A binder for this site on a DUF4192 family protein faces a mixed surface: a patch rich in leucine and valine, a strand edge offering backbone hydrogen bonds, and a rim carrying both positive and negative charges. The chemical problem is to satisfy all three with one small fold. All structures and binding effects here are model predictions, so experiments might show otherwise.

The target sequence: MSYHDLPHDIRTRSLGDPTLQGDVVDLVLGIEERRSGAMALMLCDEEDRGVQPVVLTDLREDASVADLRRLLDLLLPVVGEQGGAILVGRGRRRGLLPSDLDRQWHQATIEACDRYGVRLLGFHLASPDGVAALPQVLREAS

The starting minibinder, 66 residues long: SEFVKEFLRRLLEKAKELGIKAPNALDAIKKLLKEAFGNRVVKGVSLPPPNPEDWEEVIKEFEEEE

Predicted starting complex, target first:
Amino acid sequence: MSYHDLPHDIRTRSLGDPTLQGDVVDLVLGIEERRSGAMALMLCDEEDRGVQPVVLTDLREDASVADLRRLLDLLLPVVGEQGGAILVGRGRRRGLLPSDLDRQWHQATIEACDRYGVRLLGFHLASPDGVAALPQVLREAS
Amino acid sequence: SEFVKEFLRRLLEKAKELGIKAPNALDAIKKLLKEAFGNRVVKGVSLPPPNPEDWEEVIKEFEEEE
């Protein structure tokens, strides 16, 4: 994935729109990155505009929640200090049903975003079969 | 944008604090991210710049500072 592959208009649109989120994850995570293991974080500004993708590639299957927490503890403080958000894509070899590990990564991401005051716009699984969002935890109505 | 420039400044400052050595600023950031996640479990990092001018500005600042 190079900077030439990012559409210029992506940077001007809010990624709070769930349909746009899927398109952005689909753009940022190529099919070969998904097959070999990947994670993408799109860093977003205070208006939820995608401003900097960060893509981890060739991830081993045994990467742990603790490994993920260390990365988020590095990236999220500066995002939170600027009133920002993230959109996350988790690349996997095939299928779109969440595994136990996918659910653990999603939960750890929710917790880290909450810890640093970062909005988590979405968490998507990406495989050669497509892109699918994991459900967000809804705020308490009462 | 100021978001991207501040992001880059913070990561470069963190790489310097941790004594990360690399041939240039982009490689320092990539190495920082790989070391945070774990060099054993991640082999590559990509940070495609949506606006290369923001990156060039910050990289020049850090390469000119001591």

Each mutant changes one binder residue in the parent, the best design so far.

## Mutant 1: V41→K

V41, in a binder loop, rests against target R60 and A63 and shares a backbone hydrogen bond with R60. With V41→K, engagement with the target likely intensifies, and this mutant becomes the parent.

Lysine keeps the backbone bond, lies along target D62 and A63, and forms a salt bridge with D67, the probable source of the gain. Binder R40 also rearranges, trading its bridge to target D62 and an unfavorable approach to R60 for a hydrogen bond.

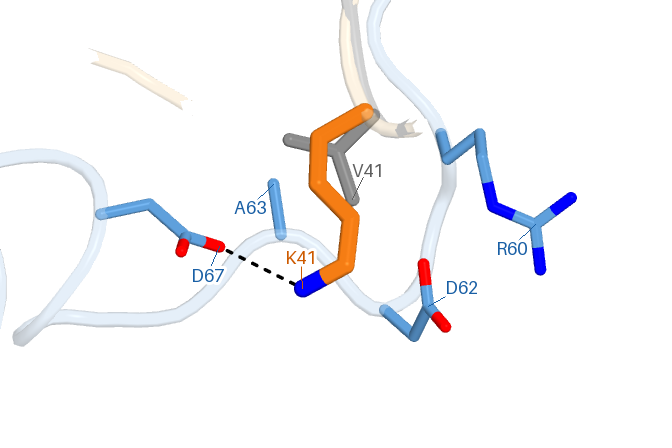
V41→K, with the old side chain gray, the new one orange, and target R60, D62, A63 and D67 blue. In every panel, a dashed line is a polar contact in that particular model; the discussion ignores those that don't recur across predictions.

## Mutant 2: E6→Q

E6, in the binder's first helix, leans on target Q82. The E6→Q mutant is predicted to bind about as well, so the parent stays. Glutamine only grazes target V78 and Q82, suggesting that neither the charge nor the closer contact contributes much.

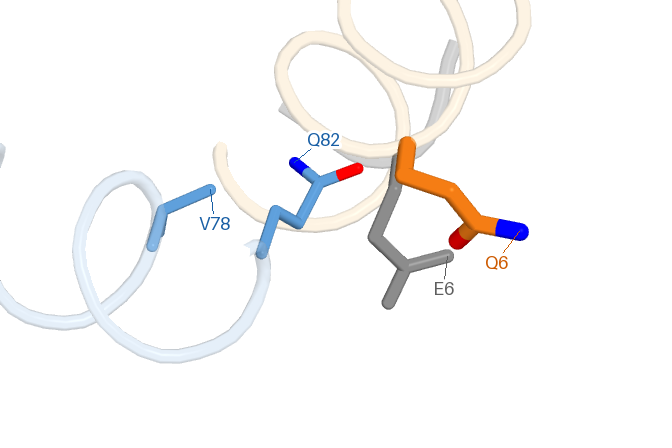
E6→Q beside target V78 and Q82.

## Mutant 3: R10→E

One turn along, R10 contacts target V78 and forms a salt bridge with E81. If R10→E is introduced, the target is expected to find the binder an unchanged partner. Glutamate retains the V78 contact but sits near the like-charged E81. Water may screen both the old attraction and the new repulsion.

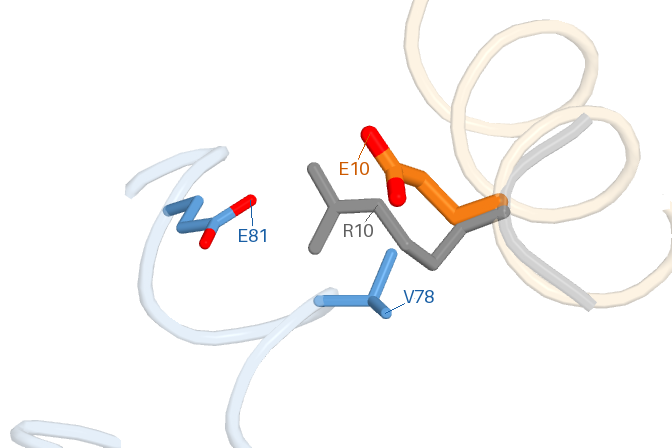
R10→E with target V78 and E81.

## Mutant 4: F37→R

F37, in the second helix, nestles among target L56, L59, A63, D67, L68, L71 and W105. Relative to the parent, F37→R sharply lowers predicted affinity and is discarded.

Arginine merely brushes target D67 and R70, and binder K41 loses its backbone bond to target R60. The largely nonpolar pocket probably cannot repay the cost of stripping water from a charged group, so it is left unfilled.

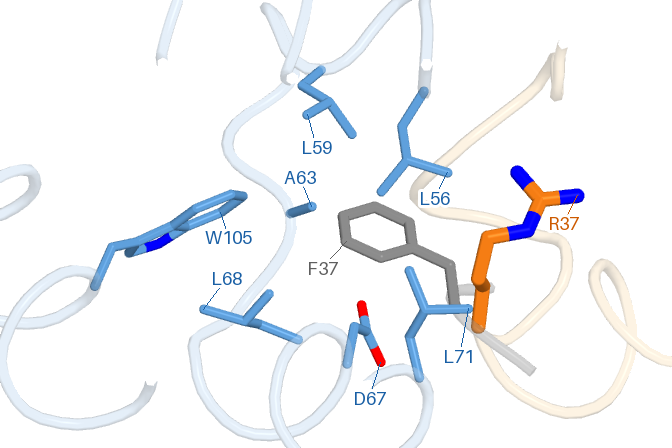
F37→R with target L56, L59, L68, L71 and W105.

## Mutant 5: E2→I

Near the binder's N-terminus, E2 makes only glancing contact with target Q82. The computed result for E2→I is essentially unaltered binding. Isoleucine is just as peripheral, and apparently finds no surface to bury.

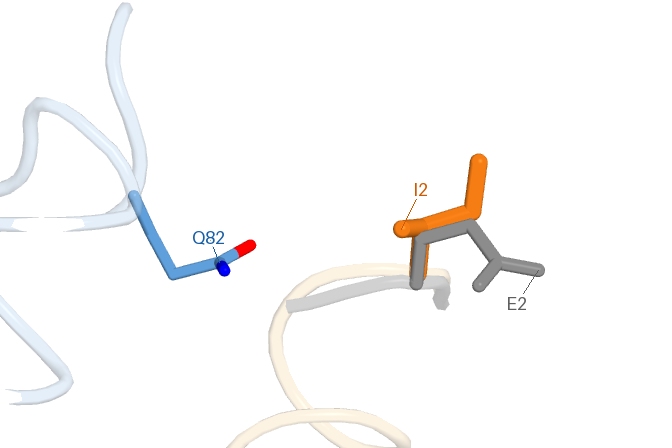
E2→I near target Q82.

## Mutant 6: R40→E

The parent's loop residue R40 has a backbone hydrogen bond to target R60. With R40→E, engagement likely remains steady. Glutamate scarcely reaches R60, so the opposite charges seem to form no useful pair.

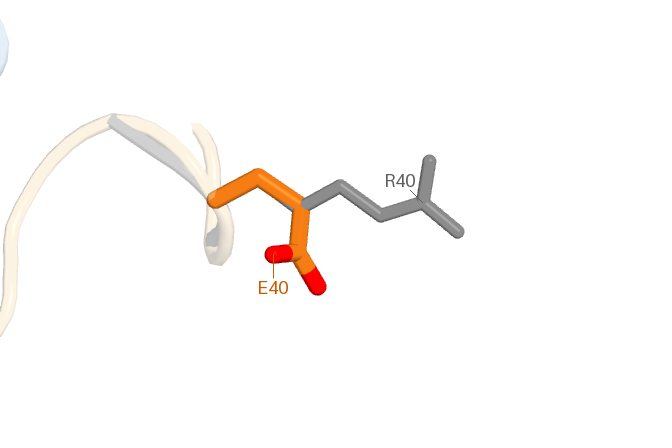
R40→E, with no target residue close enough to draw.

## Mutant 7: P50→D

P50, in the loop after the binder's strand, touches target Q52 and makes a backbone hydrogen bond to R11. The P50→D mutant is modelled to bind about as well as the parent. Aspartate gains a salt bridge with target R11, but the cost of partly dehydrating both charges may cancel the benefit.

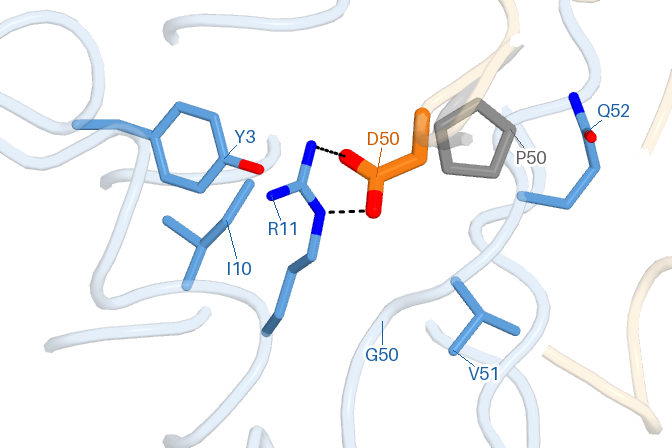
P50→D with target Y3, R11, V51 and Q52.

## Mutant 8: K41→E

The inherited K41 contacts target D62 and A63, pairs with D67 and bonds to the backbone of R60. With K41→E built in, the target is expected to find the binder a looser partner, so lysine stays.

Glutamate keeps the backbone bond and bridges to R60, but approaches the acidic D62 and D67, while neighboring binder residues lose contacts. Repulsion probably outweighs the new bridge, consistent with the predicted advantage of lysine over valine.

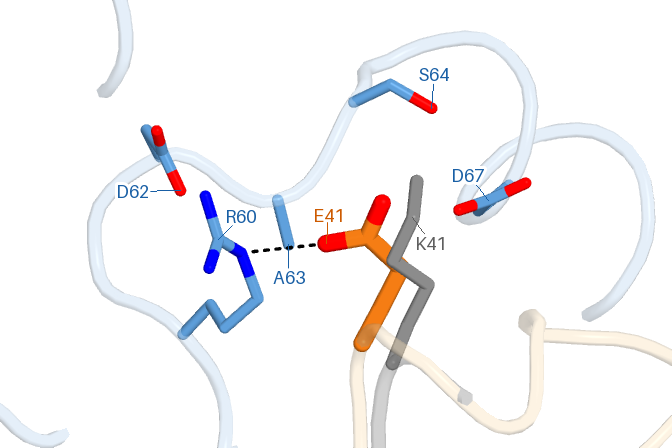
K41→E among target R60, D62, A63 and D67.

## Mutant 9: W55→F

W55, in the third helix, hydrogen-bonds to target Q52. W55→F keeps predicted affinity at the parent's level. Phenylalanine lacks the ring NH and holds no lasting target contact, which suggests the bond is dispensable.

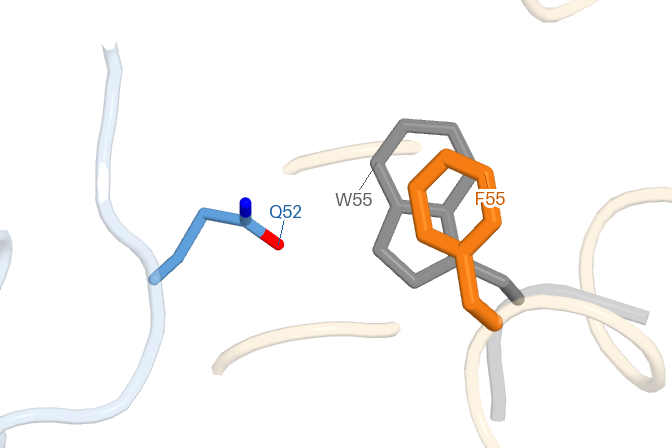
W55→F near target Q52.

## Mutant 10: S46→N

S46, in the binder's strand, pairs backbone to backbone with target V55. For S46→N, computed binding is about the same. Asparagine preserves the pairing, presumably because it requires no side-chain atoms.

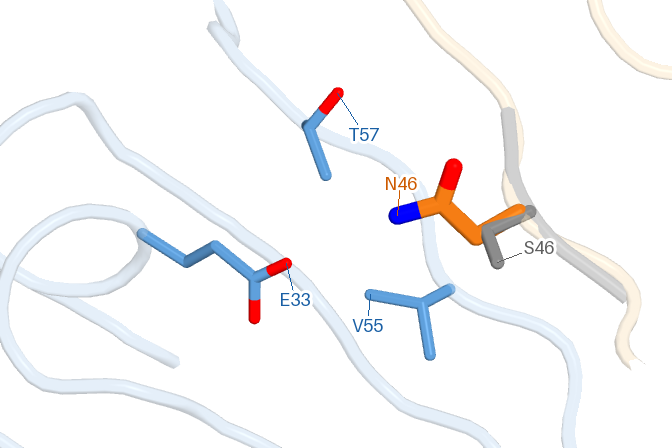
S46→N with target E33, V55 and T57.

## Mutant 11: A36→D

A36, in the second helix, makes a backbone hydrogen bond to target R70. With A36→D, engagement likely fades, and alanine is retained.

Aspartate keeps that bond, presses against target R70 and L74, and hydrogen-bonds to the L71 backbone. However, binder L33 loses its contacts with target L71 and L75. A larger, charged group seems to disturb the nonpolar packing nearby, costing more than its own contacts return.

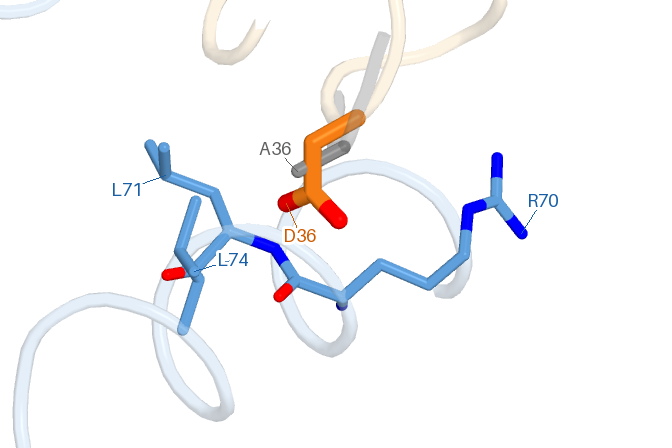
A36→D with target R70, L71 and L74.

## Mutant 12: L47→E

Just past the binder's strand, L47 lies against target V54. Measured against the parent in the model, L47→E lowers predicted affinity and is dropped.

Glutamate finds no stable contact, and binder K43 and P48 lose backbone hydrogen bonds to target D58 and Q52, respectively. A charge beside this nonpolar surface may unsettle the whole segment.

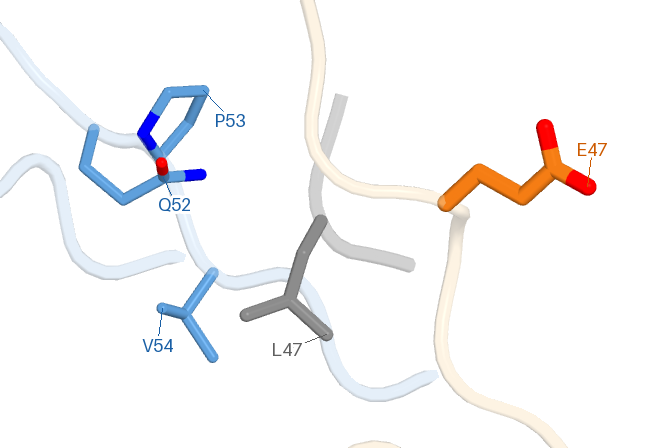
L47→E with target Q52, P53 and V54.

## Mutant 13: L47→V

The same leucine on target V54 now becomes a smaller, branched residue. Given L47→V, the target is expected to find an equivalent partner. Valine contacts target Q52 instead, and the flanking backbone bonds survive. Nonpolar character here therefore seems more important than the V54 contact itself.

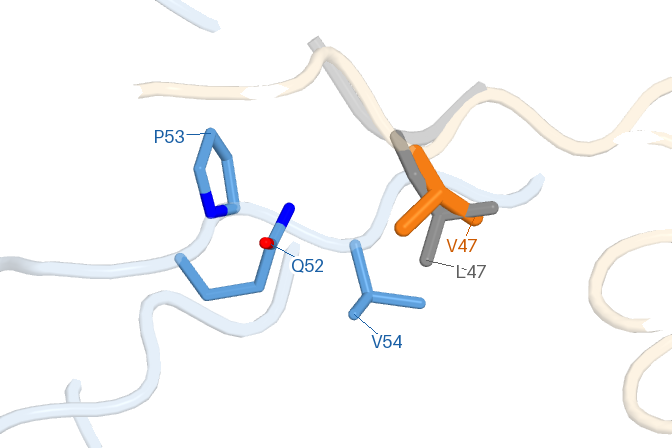
L47→V with target Q52, P53 and V54.

## Mutant 14: R10→K

The parent's R10 still touches target V78 and pairs with E81. The R10→K mutant is predicted to bind about equally well. Lysine keeps the V78 contact without the bridge, again implying that this charge pair adds little.

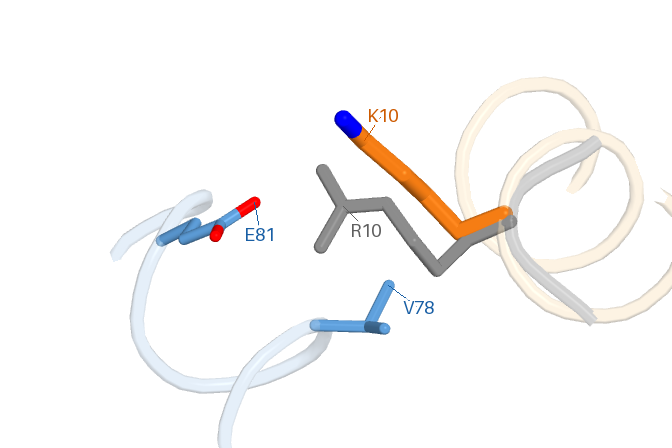
R10→K with target V78 and E81.

## Mutant 15: E2→L

E2 skims target Q82 from the start of the first helix. Computation gives E2→L no appreciable change in binding. Like isoleucine, leucine hardly reaches Q82, so this position probably lies outside the working interface.

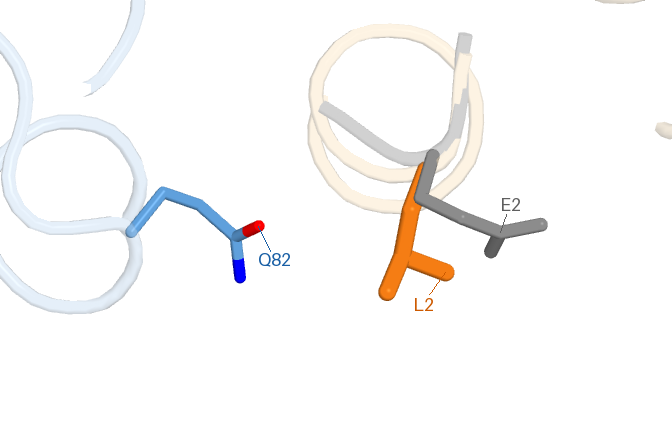
E2→L near target Q82.

## Mutant 16: P50→L

P50 rests on target Q52, with its backbone bonded to R11. With P50→L, engagement likely intensifies, and the mutation is kept.

Leucine preserves the bond and settles against target R11, M42, V51 and P53, while binder N51 gains a hydrogen bond to the target's V51 backbone. Covering this largely nonpolar patch plausibly supplies what aspartate's salt bridge does not.

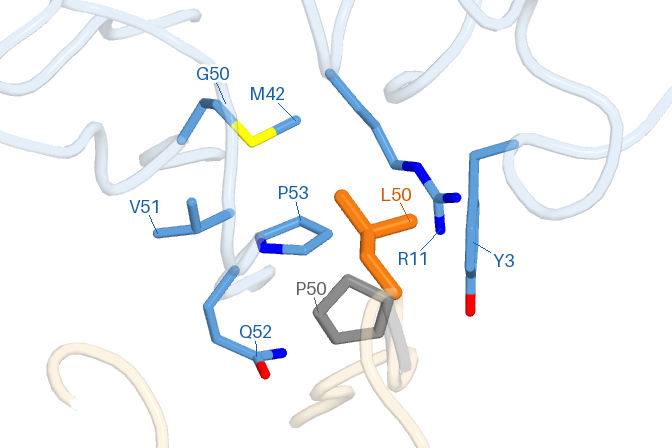
P50→L with target R11, M42, V51, Q52 and P53.

## What the target wants

The best design carries V41→K and P50→L, and is predicted to bind far better than the start.

Its sequence: SEFVKEFLRRLLEKAKELGIKAPNALDAIKKLLKEAFGNRKVKGVSLPPLNPEDWEEVIKEFEEEE

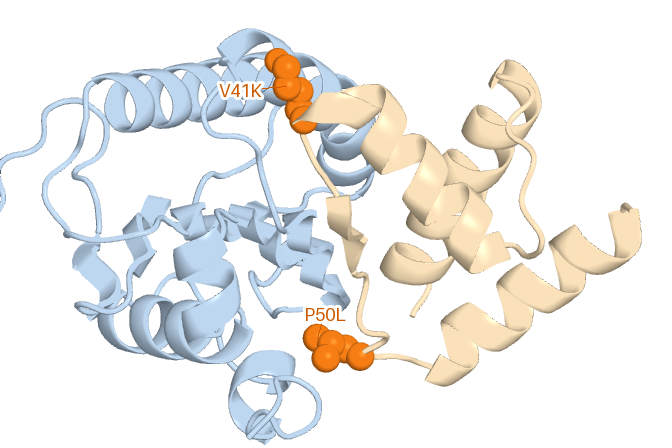
The final complex, with the target pale blue, the binder pale orange, and binder K41 and L50 as orange spheres.

The predictions favor a nonpolar core: aromatic F37 in the pocket around target L56, L68 and L71, with small A36 beside it. Binder F3, F7, L11, L32 and L33 extend that packing in the model, although no mutant tests them. Binder K43, G44 and S46 pair with the target's strand edge through their backbones.

Around this core, the models prefer a positive side chain at binder position 41, facing target D67, a nonpolar one at 47, and leucine at 50, reaching target M42 and P53. Binder positions 2, 6, 10, 40, 46 and 55 tolerate the substitutions tried without predicted gain. The changes to avoid, by these predictions, are arginine in place of F37 and acidic side chains at 36, 41 or 47.